Q: The target is 3-deoxy-D-manno-octulosonate 8-phosphate phosphatase KdsC from Fulvivirga: MEIILKKYSQSQIAQAKKIRALIFDVDGVLTNGGIIYTNSGDELKVFNVKDGQIIKHLRDHKIIIGAITGRTSELVDRRCKELKLDFHYQNVKDKFAVYQEVLKKYQLRDEEVAYIGDDIIDLKLIKQAGLGIAPADALEYVKSHADVVTEKGGGDGVVREAADFILAAQRVLEDLVNKYLE

The starting minibinder is: HPGLTPRERKIVAYRAQIRVLIRRLRRLDRKDARIQRKANGQSHAAGTGPRGGRLDDRSARAFKSTLRRLGRADRQAFATTKQIVDVDAKIAAL

Modelled complex:
């Protein structure tokens, strides 16, 4: 727990302590951004298992979890339902408008929201959210406006890294391995 | 163990069970990591290949097989984690 926090500033930790919702883009965050089709037209995407595992723990800790994406994908719909996200919105043309509707629906303030995005269309949300997060392989312009840049790139456990930080900052991440190996 | 109450014996037994489950989880995590690296590599190769993200039937079958393996391995690791949490809760109830 304390080891996770060593790489963050006190300002970043203070931001993470306030978080009640984690919202993220899909392509370039949950995935590496690759768009892959078979000859028969089936879409393929690779999700990271570590991201999926941590989302259950976030839900158990009562953090609201959702995705906002500008694309439409049946794979994304199935994945979000499998993970039991509180919401997912696809084919979003104005991500900021959807973000505002989510805050109203869940009675959230900006300071209580962490947002993960990798591209210019995410920039307004990264700047507005209480904890703006960009993956390591995001555009440099986007990373320069984020409060946190992850060590992992898109598809490589970005959501896991962000969630571990938030849970550690709120002192709720328990390392059961260390508990029973000491 | 001599000198342990029945409650203490249960706790020792549950902790031993958790240690076995932790060793299993470590093996499953290594398996997950290998399959994840393969899936990520197949995704990258597809995106940078000469067909620009379009896979022929053989490559698509291989990729889908890797994705199915990854899903099964993930579910196994998740089930083992749940078993650890469940046993830990039994200790807390004692």
């Amino acid at each position: 727990m304390e080891i996770i926090l060593k790489k963050y500033s006190q300002s970043q930790i203070a931001q993470a302590k306030k978080i009640r919702a984690l919202i993220f883009d899909v392509d370039g965050v949950l995935t590496n951004g690759g768009i892959i089709y078979t000859n028969s037209g089936d879409e393929l995407k690779v999700f990271n298992v570590k991201d999926g595992q941590i989302i259950k723990h976030l839900r158990d800790h009562k953090i609201i979890i959702g995705a906002i994406t500008g694309r439409t994908s049946e794979l994304v719909d199935r994945r979000c339902k499998e993970l039991k996200l509180d919401f997912h919105y696809q084919n979003v043309k104005d991500k900021f408008a959807v973000y505002q509707e989510v805050l109203k629906k869940y009675q959230l303030r900006d300071e209580e929201v962490a947002y993960i995005g990798d591209d210019i269309i995410d920039l307004k949300l990264i700047k507005q959210a209480g904890l703006g997060i960009a993956p390591a392989d995001a555009l440099e312009y986007v990373k320069s406006h984020a409060d946190v840049v992850t060590e992992k790139g898109g598809g490589d456990g970005v959501v896991r890294e962000a969630a571990d930080f938030i849970l550690a900052a709120q002192r709720v991440l328990e390392d059961l391995v260390n508990k029973y190996l000491e | 163990h001599p000198g342990l109450t029945p409650r203490e014996r249960k706790i020792v037994a549950y902790r031993a069970q958790i240690r076995v489950l932790i060793r299993r989880l470590r093996r499953l995590d290594r398996k997950d990591a290998r399959i994840q690296r393969k899936a990520n590599g197949q995704s990258h190769a597809a995106g940078t290949g000469p067909r620009g993200g379009r896979l022929d039937d053989r490559s698509a079958r291989a990729f889908k097989s890797t994705l199915r393996r990854l899903g099964r391995a993930d579910r196994q690791a998740f089930a083992t984690t749940k078993q650890i949490v469940d046993v830990d809760a039994k200790i807390a109830a004692l």

Every structure and binding outcome here comes from prediction, not measurement.

Does A39I leave predicted binding intact?

A: No, it impairs it. Ala39, in the binder's first helix, rests against target Val46. With isoleucine there, the binder cannot be placed reliably on the target. The branched side chain may be too large for the space, but there are no dependable new contacts to confirm that. The start remains the incumbent.

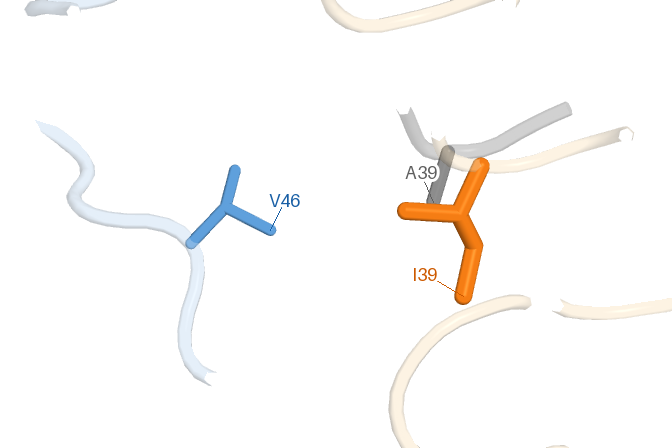
A39I beside target Val46, with the old side chain in gray, the new one in orange and the target residue in blue. These views use one predicted model apiece and draw its polar contacts as dashes; the discussion ignores those that don't recur across predictions.

Q: With D88Y, would you expect a stronger or weaker binder?

A: Stronger, and this candidate becomes the incumbent. Asp88, in the binder's second helix, forms a salt bridge with target Lys179 and a hydrogen bond with target Tyr180. Tyrosine instead lies against Lys179 and hydrogen-bonds to its backbone and to target Glu182. The binder's Arg15, Ile18 and Arg19 also gain contacts with Glu182, so the benefit may come from a better fit around this whole end of the target.

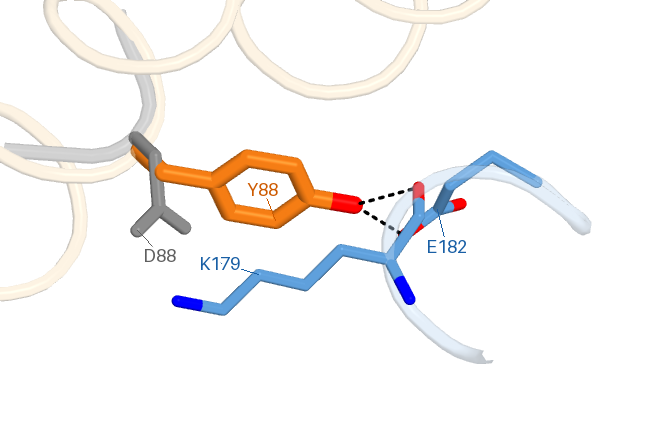
D88Y with target Lys179 and Glu182, the old binder overlaid on the new pose.

Q: Does I22R improve predicted binding?

A: No, it makes it worse. Ile22, in the binder's first helix, nestles against target Tyr180 and Glu182, whereas arginine finds no lasting partner. The binder's Ile18 and Arg19 also lose Glu182, and its Arg26 loses a hydrogen bond to the Tyr180 backbone. A compact hydrophobic side chain seems to help seat this region, and Ile22 stays.

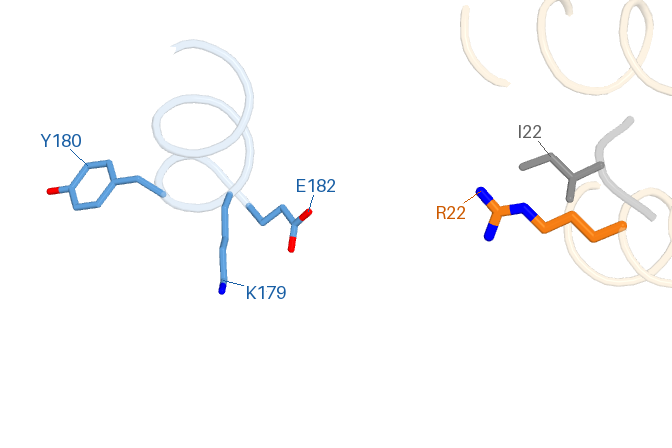
I22R near target Lys179, Tyr180 and Glu182.

Q: Is D32M bad news for binding?

A: No, it is very good news, with a large predicted gain. Asp32, in the binder's first helix, only grazes target Val49 and Gln53, while methionine settles against Val49. A nonpolar chain probably suits that valine better than a carboxylate, which is costly to remove from water. Elsewhere, binder Arg19 gains a salt bridge to target Glu182, while binder Leu67 and Arg75 lose contacts with target Leu44 and Glu82, respectively. D32M joins D88Y in the incumbent.

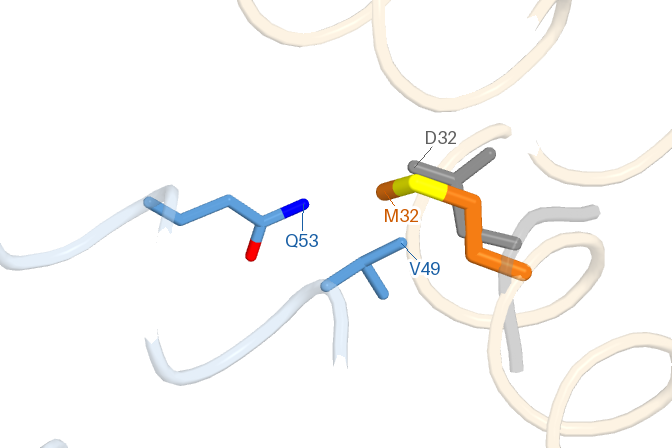
D32M with target Val49 and Gln53.

Q: Does D57Y leave binding intact?

A: No, it is predicted to impair it. Asp57, in the binder's second helix, hydrogen-bonds to Asn39 in a target loop, which tyrosine merely brushes. Binder Ala39 also loses touch with target Val46. The ring apparently offers nothing to replace the short polar link, so Asp57 is kept.

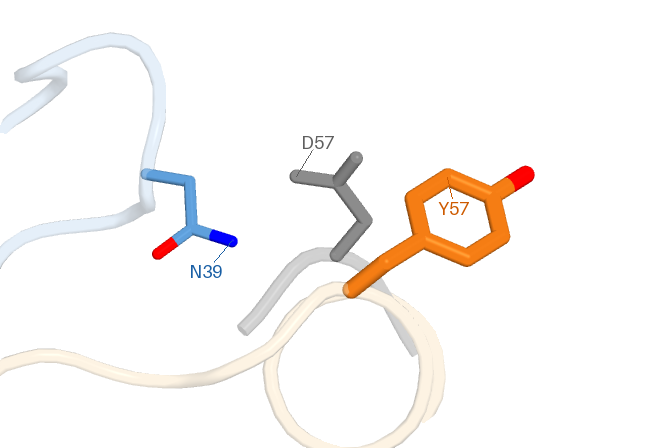
D57Y beside target Asn39.

Q: Would you call the S43G candidate a stronger or weaker binder?

A: Neither; its computed binding is comparable. Ser43, in the binder's first helix, hydrogen-bonds to target Asn32 and touches target Val46. Glycine only skims the target's Ile36 and Val46, and binder Ala39 and Leu67 lose Val46 too. The contacts do not explain why these losses cost so little. The incumbent stands.

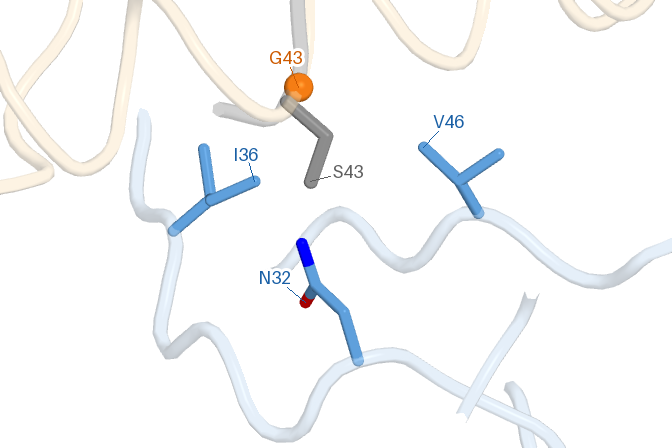
S43G with target Asn32, Ile36 and Val46.

Q: Does M32F improve binding to the target?

A: No, modelled binding gets worse. Phenylalanine meets target Val49, as methionine does, and the binder even adds contacts with the target's Leu44, Lys56 and His57. Those changes do not account for the decline, though a rigid ring may fit less comfortably than a flexible chain. The binder keeps Met32.

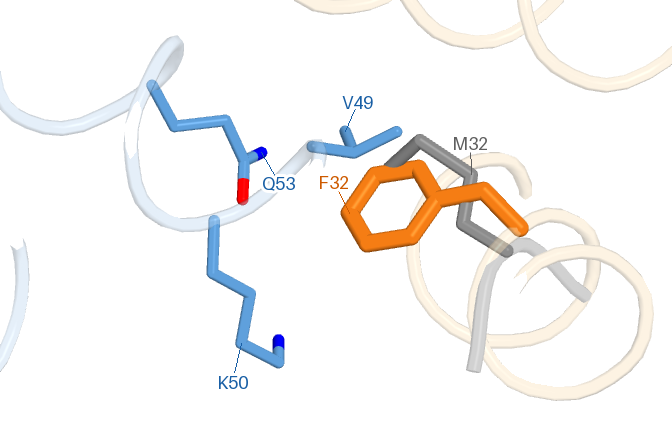
M32F near target Val49, Lys50 and Gln53.

Q: And is M32Y bad news for predicted binding?

A: Yes, it is. Tyrosine also retains the contact with target Val49. Binder Leu67 gains target Leu44, while binder Ser43 loses target Val46. Both aromatic rings fall short of methionine, which suggests that shape matters beyond simply reaching the valine. The incumbent is unchanged.

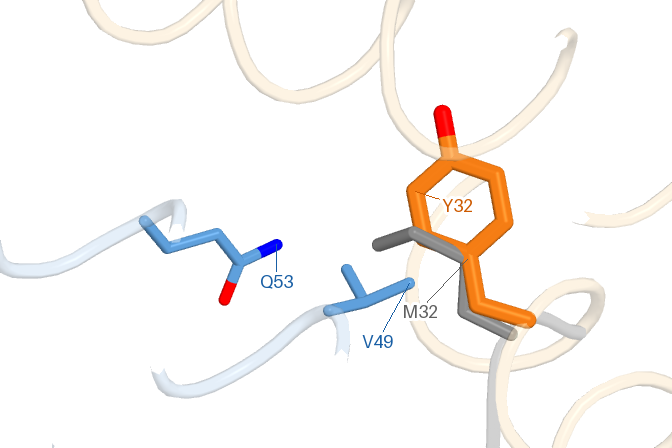
M32Y with target Val49 and Gln53.

Q: Does binding stay intact with Q36G?

A: No, the predicted loss is large. Gln36, in the binder's first helix, hydrogen-bonds to the backbone of target Phe47 and Val49 and lies against target Asn48. Glycine holds no stable contact, and binder Ser43 slips off target Val46. The glutamine probably anchors this stretch, and glycine may also loosen the helix. Gln36 stays.

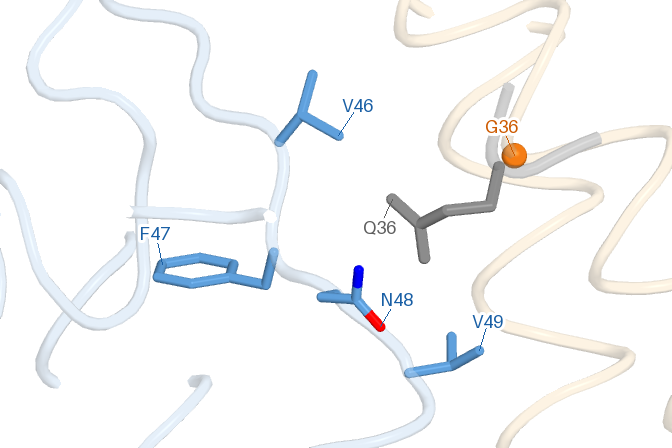
Q36G with target Val46, Phe47, Asn48 and Val49.

Q: Would R15Y give a stronger or weaker binder?

A: Neither; the prediction is much as before. Arg15, in the binder's first helix, touches target Glu182 and forms a salt bridge with it. Tyrosine keeps the touch without the charge pairing, and binder Thr81 loses target Lys56. That salt bridge looks dispensable, but the mutation is not carried forward.

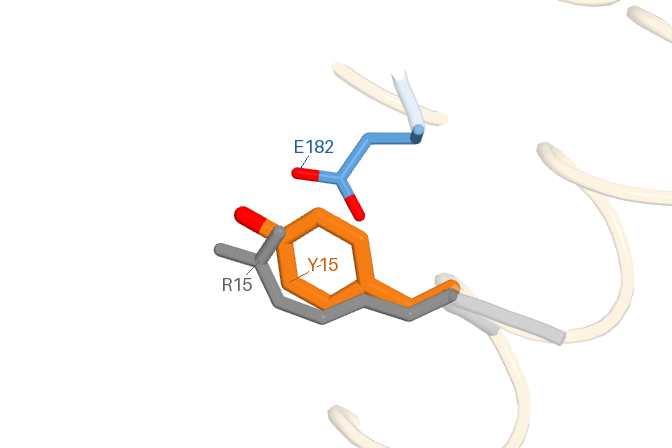
R15Y beside target Glu182.

Q: Does D74E improve predicted binding?

A: Yes. At this position in the binder's second helix, both acids touch target Val49 and form a salt bridge with target Arg79. Glutamate also comes close to the like charge of target Glu82. However, binder Arg75 gains a salt bridge to Glu82 and binder Phe78 reaches target Leu83, while binder Thr81 loses target Lys56. The extra length may let the helix sit better, outweighing the repulsion. D74E enters the incumbent.

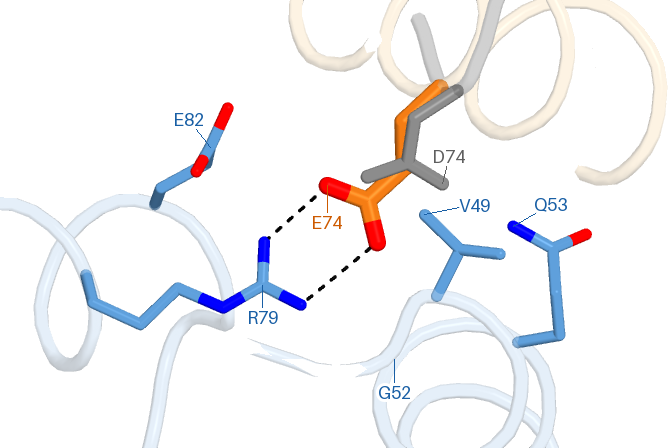
D74E with target Val49, Gly52, Gln53, Arg79 and Glu82.

Q: Is Y88E bad news for the binder?

A: Yes, it is expected to bind less well. Glutamate stays against target Lys179 but trades tyrosine's backbone hydrogen bond for a salt bridge. Binder Arg15 and Ile18 lose target Glu182, although binder Thr81 regains target Lys56. Both acids tried here pair with Lys179 and both trail tyrosine, perhaps because their charge discourages Glu182 from settling nearby. The binder keeps Tyr88.

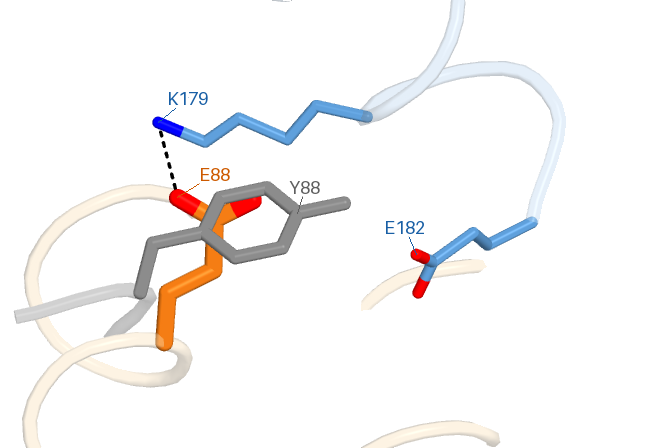
Y88E with target Lys179 and Glu182.

Q: Does K82D leave modelled binding intact?

A: Yes, essentially untouched. Lys82, in the binder's second helix, lies against target Lys56. Aspartate preserves that contact and adds a salt bridge. The pairing looks attractive, but competition from water may cancel its value. The incumbent stands.

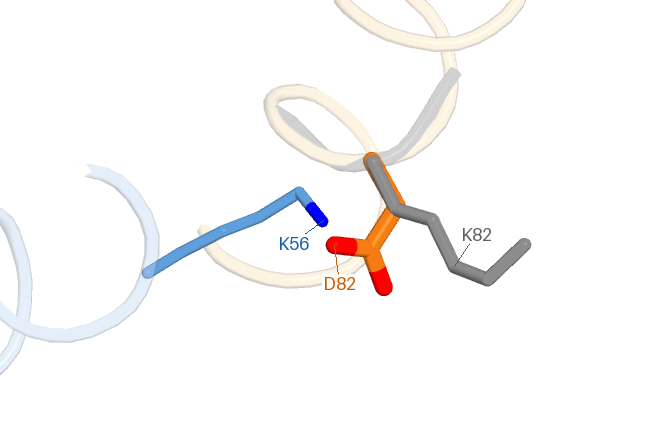
K82D beside target Lys56.

Q: With F78M, is the result stronger or weaker?

A: Neither; predicted binding is comparable. Phe78, in the binder's second helix, spreads across target Gly52, Gln53, Glu82 and Leu83, while methionine retains only Gly52. The ring's broader coverage seems to add little, though Phe78 remains in place.

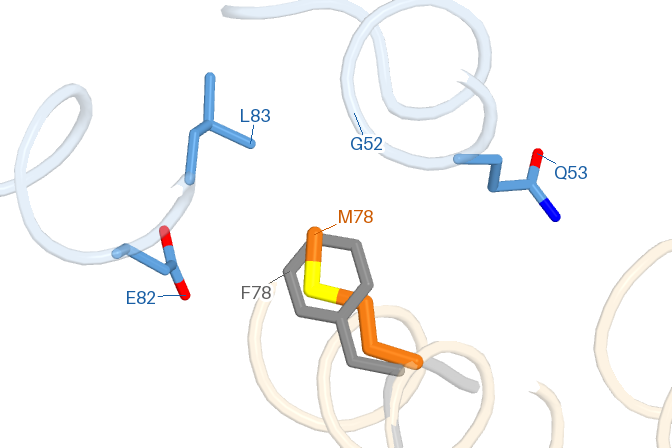
F78M with target Gly52, Gln53, Glu82 and Leu83.

Q: Does A60K improve binding?

A: No, it is computed to make it worse. Ala60, in the binder's second helix, sits against target Thr38, and so does lysine. Binder Met32 gains target Gln53, but binder Ser43 and Asp57 lose their hydrogen bonds to target Asn32 and Asn39. The long, charged chain may nudge the binder out of alignment with the target loop. Ala60 stays.

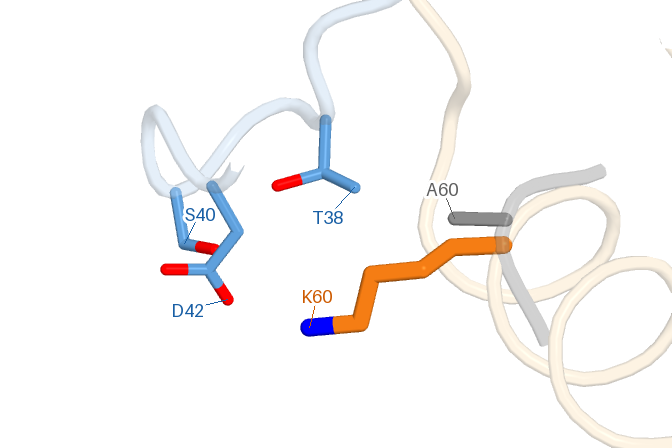
A60K near target Thr38, Ser40 and Asp42.

Q: Is R54W bad news for predicted binding?

A: No, neither good nor bad. Arg54, in the loop between the binder's helices, hardly reaches target Tyr37. Tryptophan leans on both Tyr37 and neighbouring Thr38, yet the added contact brings no clear benefit. The mutation is not kept.

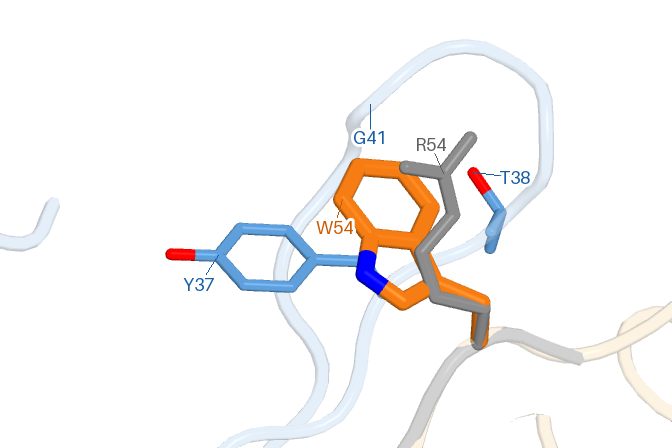
R54W with target Tyr37, Thr38 and Gly41.

Q: Does F78W leave binding intact?

A: Yes, the prediction is essentially unchanged. Tryptophan keeps the target's Gly52, Glu82 and Leu83, swaps its Gln53 for Lys56, and hydrogen-bonds to the Gly52 backbone. Binder Arg75 loses its salt bridge to Glu82, and binder Val85 loses Lys56. Gains and losses may balance, or the site may simply tolerate various large hydrophobic residues. The incumbent retains Phe78.

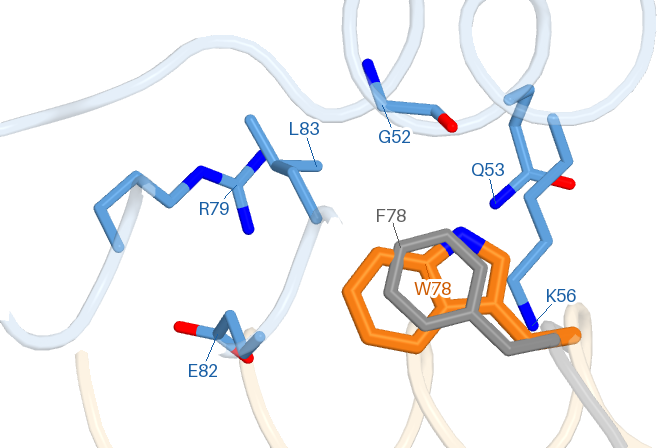
F78W with target Gly52, Gln53, Lys56, Arg79, Glu82 and Leu83.

Q: Would you expect I22K to give a stronger or weaker binder?

A: Weaker. Lysine touches target Tyr180, as isoleucine does, and hydrogen-bonds to the backbone of target Lys179 and Glu182. Binder Thr81 and Tyr88 gain contacts too, but binder Arg15 and Ile18 lose Glu182. As with arginine, a long, positive side chain here appears to disturb its neighbours' hold on that residue. The binder keeps Ile22.

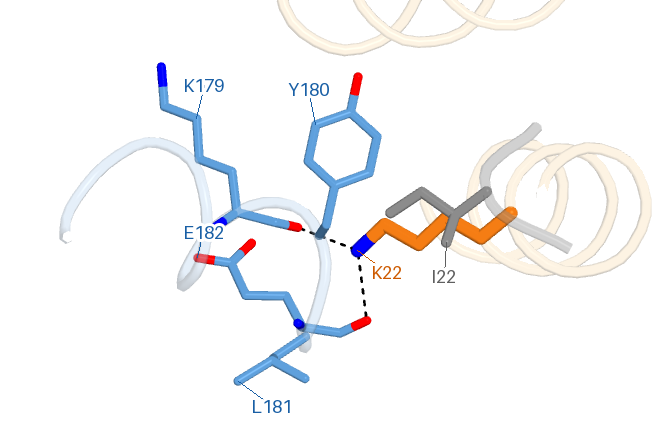
I22K with target Lys179, Tyr180, Leu181 and Glu182.

Q: Which candidate is best overall?

A: The one carrying D32M/D74E/D88Y. It is predicted to bind far better than the start, with a confidently modelled interface. Its sequence is: HPGLTPRERKIVAYRAQIRVLIRRLRRLDRKMARIQRKANGQSHAAGTGPRGGRLDDRSARAFKSTLRRLGRAERQAFATTKQIVDVYAKIAAL

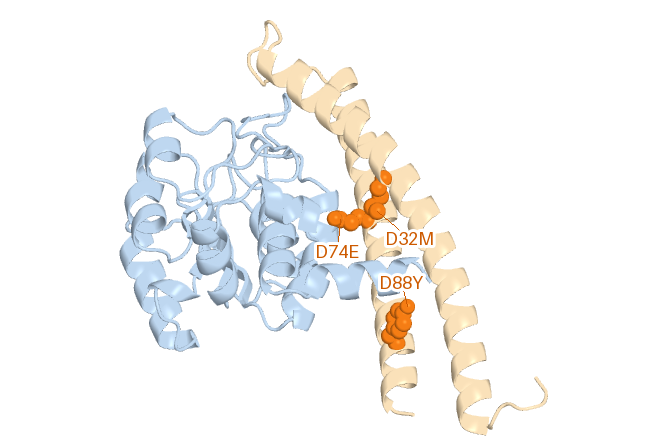
The whole final complex, with the target in pale blue, the binder in pale orange and the side chains that differ from the start as orange spheres.

Q: What does this target want from a binder?

A: Around target Val49, the predictions favor binder Gln36 for backbone hydrogen bonds, a flexible, nonpolar methionine at binder position 32, and glutamate over aspartate at 74, facing target Arg79. Along the target's Lys179 to Glu182, they favor tyrosine at binder position 88 and hydrophobic isoleucine at 22. Beside the target loop, they favor small residues at binder positions 39 and 60 and a hydrogen-bonding aspartate at 57. That loop also meets binder Phe63 and the backbone of binder Gly53 and Leu55, though no mutation tests their importance.

The predictions disfavor glycine at binder position 36, aspartate or aromatic rings at 32, acids at 88, positive charges at 22, and added bulk at 39, 57 or 60. Binder positions 15, 43, 54, 78 and 82 tolerate the mutations tried. An extra salt bridge or a wider contact does not reliably improve predicted binding, so each side chain is best judged together with what its neighbours gain or lose.